The target is a fibronectin type-III domain of human Tenascin-R: APKNLRVGSRTATSLDLEWDNSEAEVQEYKVVYSTLAGEQYHEVLVPRGIGPTTRATLTDLVPGTEYGVGISAVMNSQQSVPATMNARTELD

The starting nanobody, numbered sequentially along the chain, is: QLQLVESGGGLVQAGGSMRLSCAASGTIVLFVMGWHRQAPGKQRELVAKIRRSTPSYDDSVKGRFTISRDNTKNTVYLQMNSLKVEDTAVYYCAAAFLTGTGWDYWGQGTQVTVSS

Predicted structure:
């Protein structure tokens, strides 16, 4: 699983995510997110960042809303156990 | 490490009702949640699952059992109506990541005993 998943900056409609890179063989991650009611479910693939961490910005989010976020490392045909967290957007 | 704890099991007469609860230690919105059961001497079987808001059921319980979830409380429920003696089993809550291929997390189980 990706480690140290955390939220950096945020706005009313976006969340910046950052996590520590997994093993060197991992070249991409699958990011999934949804409101806690299960609305606005999305899946995106994010290429591994060059340095020690990978970042992704979730956009078009609803203000003042808590989201569940999960990140799995993808390696060939296998996915890691996800790192998960909740994060809330700012109020509008 | 998501932890799952079942509650609500016990003894009930045939034809009765019972509601099981499964409390999770973290967010469940990104998981398919399910209830499995294992009767003595039998293999564990999936009884019901809910993917986001869409439930599905084993034929043996369809129309009698209802799975539901409350993602704000990280809780999953199994409402069991018209219980039969053959529903007697240990019931397990389980979670599978939406994009994964298997049930990754399991509770320790709660006993349901249906007496005639």
């Amino acid at each position: 699983a990706p480690k140290n998943l955390r939220v950096g900056s945020r706005t009313a409609t976006s969340l910046d995510l950052e996590w520590d890179n997994s093993e060197a063989e991992v070249q991409e991650y699958k990011v999934v997110y949804s409101t806690l009611a299960g609305e606005q479910y999305h899946e995106v693939l994010v290429p591994r960042g060059i340095g020690p961490t990978t970042r992704a910005t979730l956009t078009d989010l609803v203000p003042g809303t808590e989201y569940g976020v999960g990140i799995s490392a993808v390696m060939n045909s296998q996915q890691s156990v996800p790192a998960t967290m909740n994060a809330r957007t700012e109020l509008d | 490490q998501l932890q799952l704890v079942e509650s609500g099991g016990g003894l009930v007469q045939a034809g009765g009702s019972m509601r099981l609860s499964c409390a999770a230690s973290g967010t469940i919105v990104l998981f398919v949640m399910g209830w499995h059961r294992q009767a003595p001497g039998k293999q564990r079987e999936l009884v019901a699952k809910i993917r986001r808001s869409t439930p599905s059921y084993d034929d043996s319980v369809k129309g009698r059992f209802t799975i539901s979830r409350d993602n704000t409380k990280n809780t999953v429920y199994l409402q069991m109506n018209s219980l039969k003696v053959e529903d007697t089993a240990v019931y397990y809550c389980a979670a599978a990541f939406l994009t994964g291929t298997g049930w990754d997390y399991w509770g320790q189980g709660t006993q349901v005993t249906v007496s005639s």

All structures and binding changes here are computed predictions, not measurements.

With L30→A in place, the binder's hold on the target is predicted to loosen sharply. L30 sits in CDR1 and packs against the target's strand residues V32, Y33, G68 and V69. Alanine cuts that side chain back to a methyl group, and the variant has no reliable bound pose. The leucine probably supplies hydrophobic bulk that helps seat the loop.

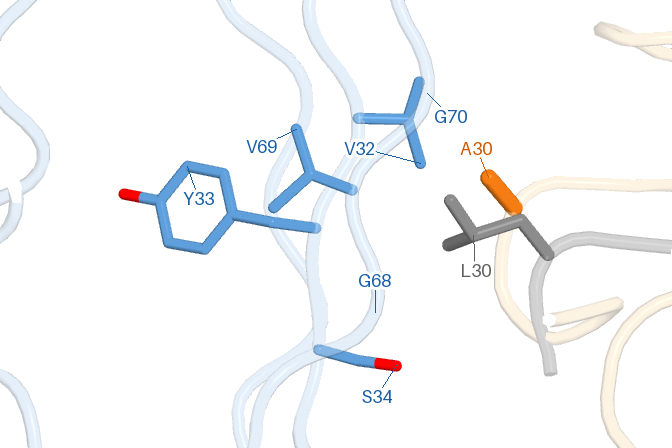
L30→A near target V32, Y33, G68 and V69, with the old side chain in gray, the new one in orange and target residues in blue. Throughout, dashed lines are the polar contacts of just the one model drawn; only those that persist from model to model count as bonds in the text.

The F97→T variant should bind less tightly than the running best, which is still the starting design. In CDR3, F97 lies against target V32, G70 and P82, whereas the threonine variant cannot be placed with confidence. Glycine leaves room for a ring to approach the backbone, and a short, branched side chain is unlikely to cover the same surface.

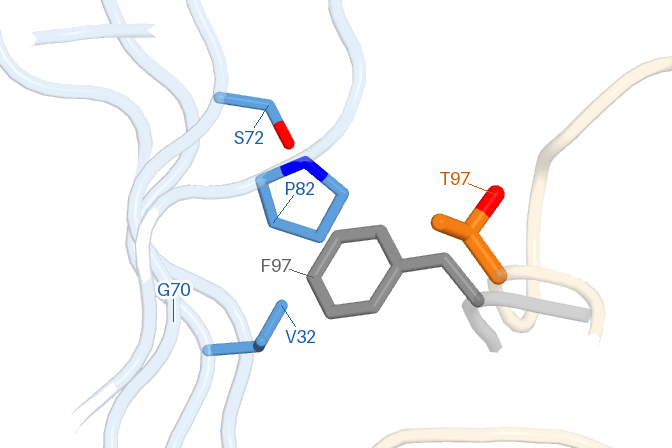
F97→T beside target V32, G70, S72 and P82.

Relative to the running best, F97→K is expected to bind far worse. The ring's contacts with target V32, G70 and P82 give way to an uncertain pose. Lysine has plenty of reach, but it is flexible and charged, which probably suits this largely nonpolar patch poorly.

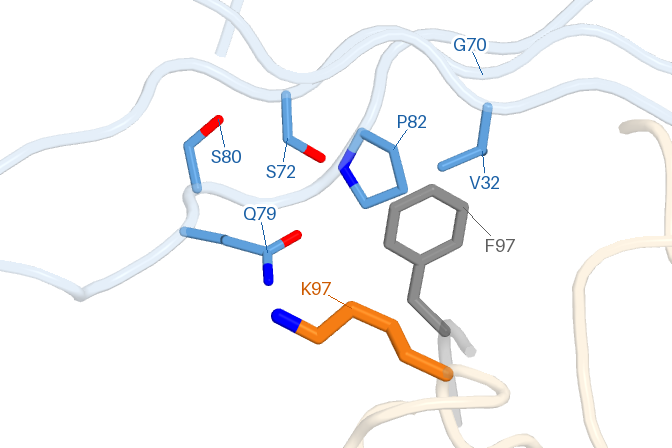
F97→K with target V32, G70, Q79 and P82.

The F97→R variant underperforms the running best in predicted binding. Arginine ends in a flat group, as phenylalanine does, but that group is charged and costly to remove from water. No dependable pose emerges, which suggests that flatness alone cannot replace an aromatic ring against target V32 and P82.

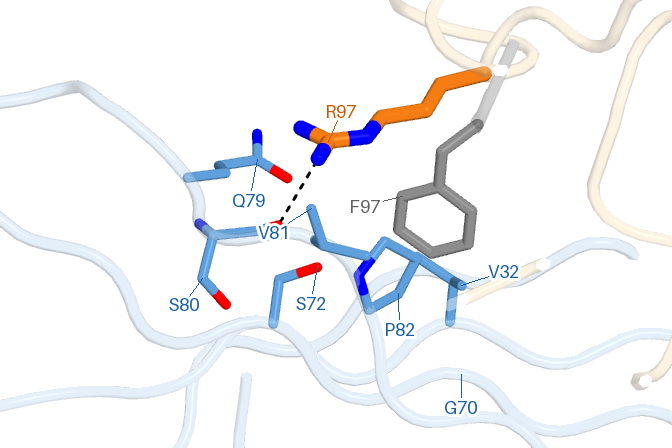
F97→R alongside target V32, G70, S72 and Q79 through P82.

Introducing V29→W is predicted to lower binding. The original CDR1 valine rests on L36 in a target loop, a simple pairing of aliphatic side chains. Tryptophan is also hydrophobic but much larger, and it may not fit there, although the variant's placement is too uncertain to identify a clash.

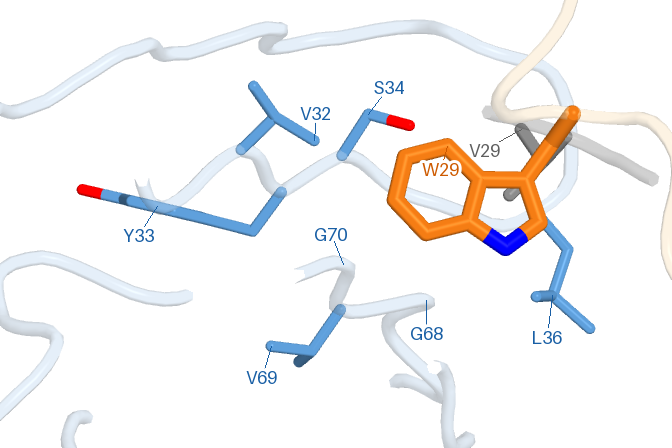
V29→W near target V32, S34, L36 and G68.

With V29→E, modelled binding deteriorates versus the running best. Glutamate offers a carboxylate where valine gives target L36 a nonpolar partner, and no convincing complex results. A leucine side chain cannot compensate that charge, so chemical mismatch is a plausible cause.

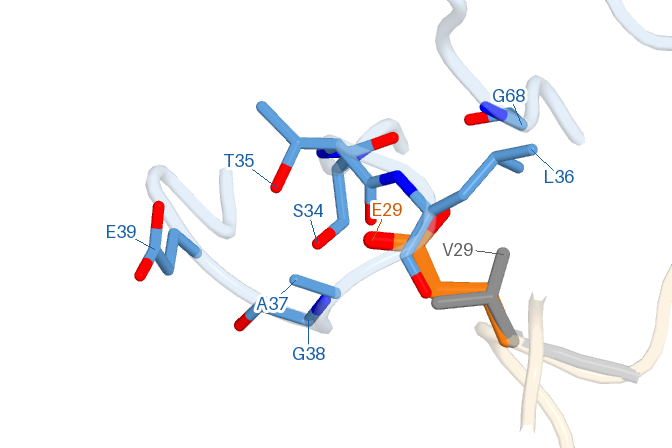
V29→E laid onto the earlier design's pose, beside target S34 through E39.

When L30→D is present, the binder's grip is expected to weaken greatly. Leucine's packing on target V32, Y33, G68 and V69 has no clear counterpart in the variant. Aspartate branches at the same point as leucine, but it is smaller and charged, and burying it against these strands is likely to be expensive.

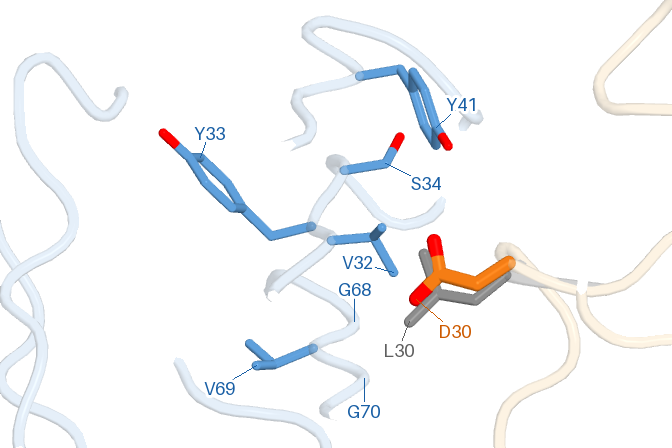
L30→D overlaid on the earlier design's pose, with target V32, Y33, G68 and V69.

The V29→I variant should bind more weakly than the running best. Isoleucine keeps valine's branching and adds just one carbon, yet the defined contact with target L36 gives way to an unsettled pose. Taken with the tryptophan result, this suggests that size matters here as well as hydrophobicity.

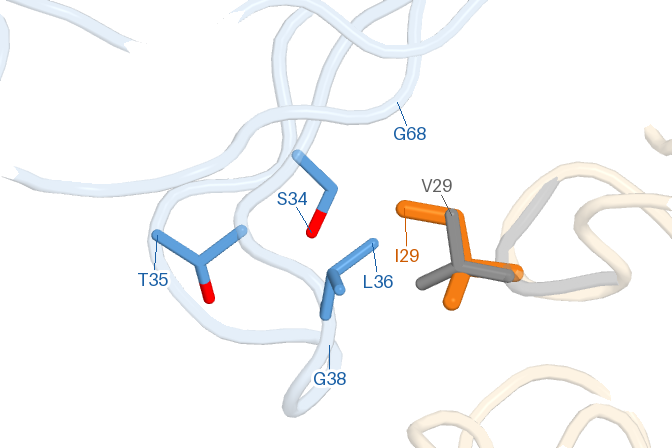
V29→I next to target S34, T35, L36 and G38.

Compared with the running best, L30→H is predicted to bind much worse. Histidine brings a rigid, polar ring to the spot where leucine meets target V32, Y33, G68 and V69, and its own contacts cannot be assigned reliably. Both shape and polarity may count against it. The starting design remains the running best.

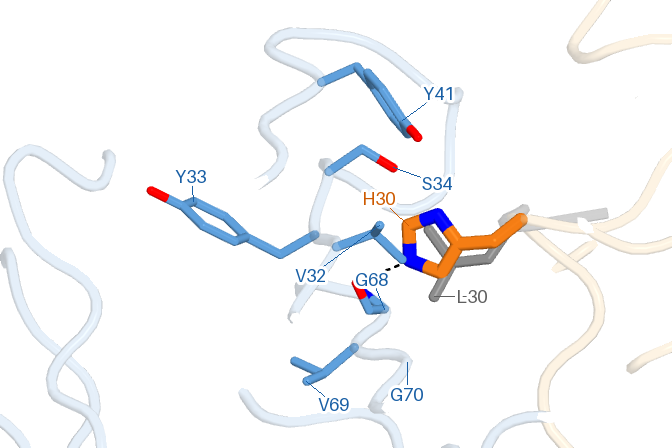
L30→H among target V32, Y33, Y41, G68 and V69.

The R52→K variant outperforms the running best in computed binding. This CDR2 residue packs against Y41 in a target loop both before and after the mutation, and it stays positively charged. The slimmer lysine may be easier to accommodate, but the unchanged contact does not explain the gain. R52→K is carried forward.

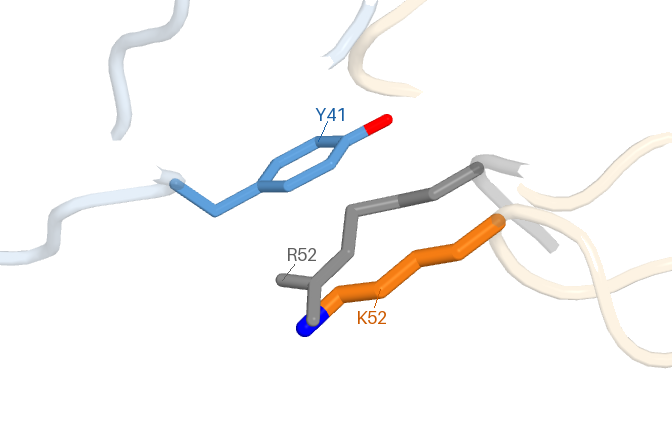
R52→K against target Y41.

Introducing T27→D is expected to reduce binding severely. T27, in CDR1, hydrogen-bonds to N86 on a target strand, while the aspartate variant finds no well-defined position. Threonine's hydroxyl can both donate and accept a hydrogen bond, whereas a carboxylate only accepts. Losing the donor or adding the charge could be responsible, and T27 stays.

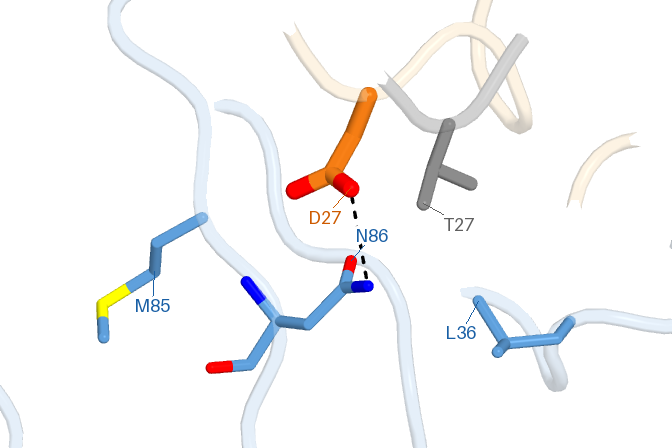
T27→D with target L36, M85 and N86.

With F97→Y, predicted binding improves over the running best. Tyrosine keeps the ring against target V32 and P82, and at G70 it makes a hydrogen bond to the backbone where phenylalanine only packs. Elsewhere, binder framework residue N71 gains packing on target L36, and binder F31 loses contact with target P82. The likely benefit is a polar anchor added without giving up the aromatic surface. F97→Y joins R52→K in the running best.

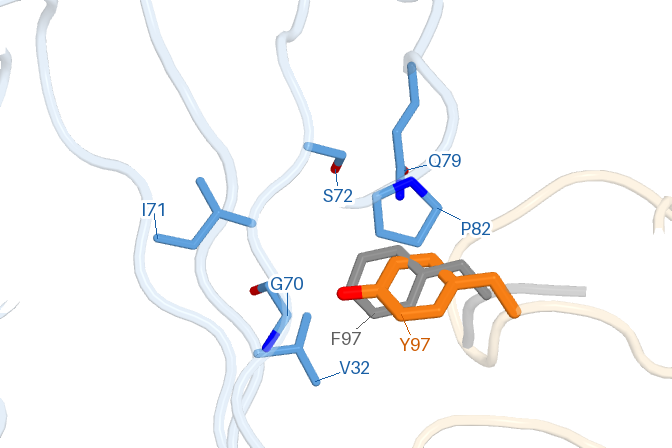
F97→Y beside target V32, G70, S72 and P82.

Provided T101→D is present, the modelled hold on the target tightens. Neither residue at this CDR3 position touches the target consistently, but other contacts shift. The backbone of binder V29 gains a hydrogen bond to target Y41, binder L30 trades target Y33 and G68 for Y41, and binder Y97 now packs on target G70. Binder T99 loses its contact with target K30. The effect may be indirect, perhaps through loop conformation, though the contacts do not establish how. T101→D is kept.

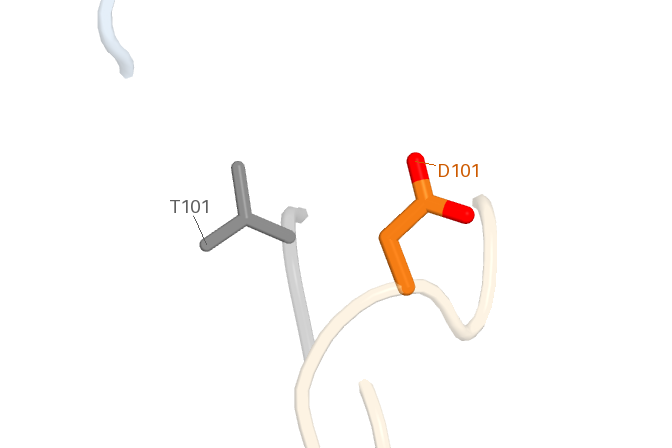
T101→D with the old binder laid onto the new pose and no target residue close enough to draw.

The L30→W variant should bind far less tightly than the running best. L30 now nestles against target V32, Y41 and V69, and replacing it with tryptophan leaves the binding geometry unresolved. Since alanine also fares badly, the site seems to need a particular size and shape, which the indole probably exceeds.

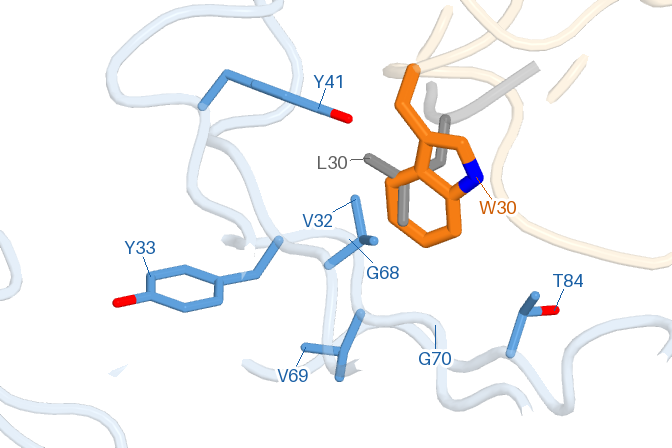
L30→W among target V32, Y41, V69 and T84.

Relative to the running best, Y97→S is predicted to bind far worse. Tyrosine packs on target G70 and P82 and hydrogen-bonds to the G70 backbone, while the serine variant has no trustworthy pose. Serine retains a hydroxyl, but presumably cannot deliver it to the same place, and it offers little packing surface.

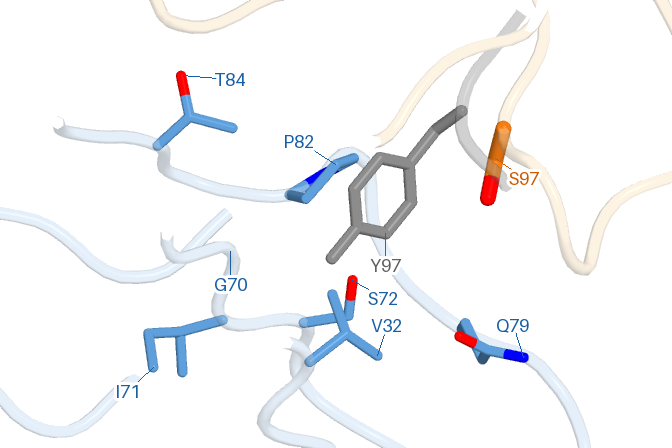
Y97→S near target V32, G70, S72 and P82.

The Y97→Q variant falls far short of the running best in expected binding. Glutamine reaches farther than serine and can form hydrogen bonds, yet no clear arrangement replaces tyrosine's contacts with target G70 and P82. The missing aromatic ring is again the likeliest explanation, so Y97 is retained.

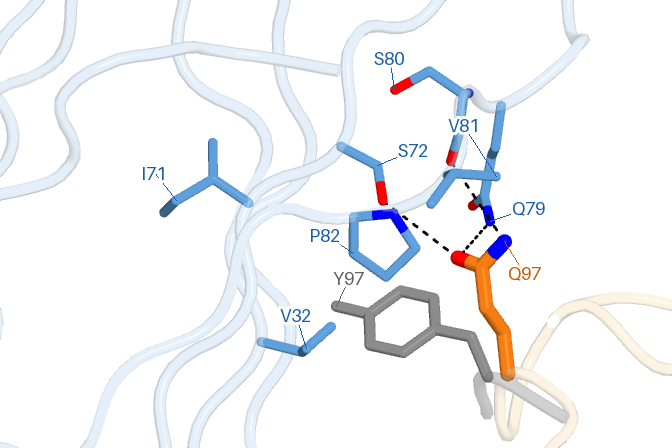
Y97→Q with target V32, S72, Q79 and P82.

The best design overall is R52→K/F97→Y/T101→D, which has a confidently modelled interface and is predicted to bind far better than the start: QLQLVESGGGLVQAGGSMRLSCAASGTIVLFVMGWHRQAPGKQRELVAKIRKSTPSYDDSVKGRFTISRDNTKNTVYLQMNSLKVEDTAVYYCAAAYLTGDGWDYWGQGTQVTVSS

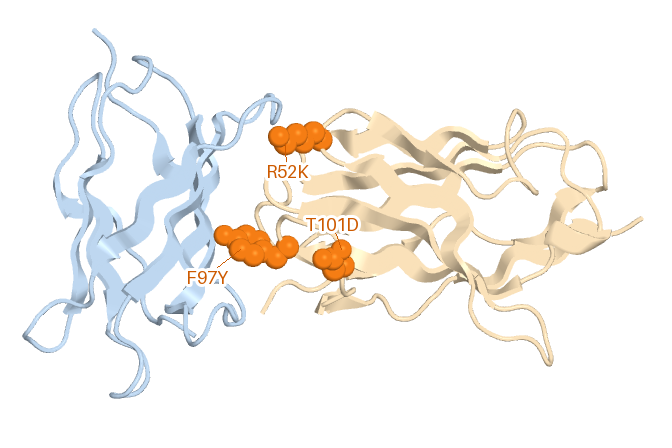
The whole final complex, with the target in pale blue, the binder in pale orange and the side chains of R52→K/F97→Y/T101→D as orange spheres.

For this target, the predictions favor closely fitted side chains on the strand surface around V32, V69 and G70 and the adjoining Y41 and P82. At binder position 30, that means leucine, with alanine, aspartate, histidine and tryptophan all faring far worse. At binder position 97, it means an aromatic ring, preferably tyrosine, which can also hydrogen-bond to the target's G70 backbone. The small, flexible polar and positively charged replacements tried there all lose ground.

Around those anchors, the predictions favor a compact valine at binder position 29 against target L36, and threonine over aspartate at position 27 opposite target N86. Lysine is preferred to arginine at binder position 52, and in the final complex it packs on target G38, E39 and Y41 and hydrogen-bonds to the E39 backbone. Aspartate is preferred to threonine at binder position 101 despite making no steady contact.

The rest of the modelled interface comes from binder F31 on target T84, binder N71 on target L36, and binder L98 on target V32 and Y41, although alternatives at those positions are untested. The main things to avoid, according to the predictions, are negative charge at binder positions 27, 29 and 30, extra bulk at 29 or 30, a shortened side chain at 30, and loss of the ring at 97.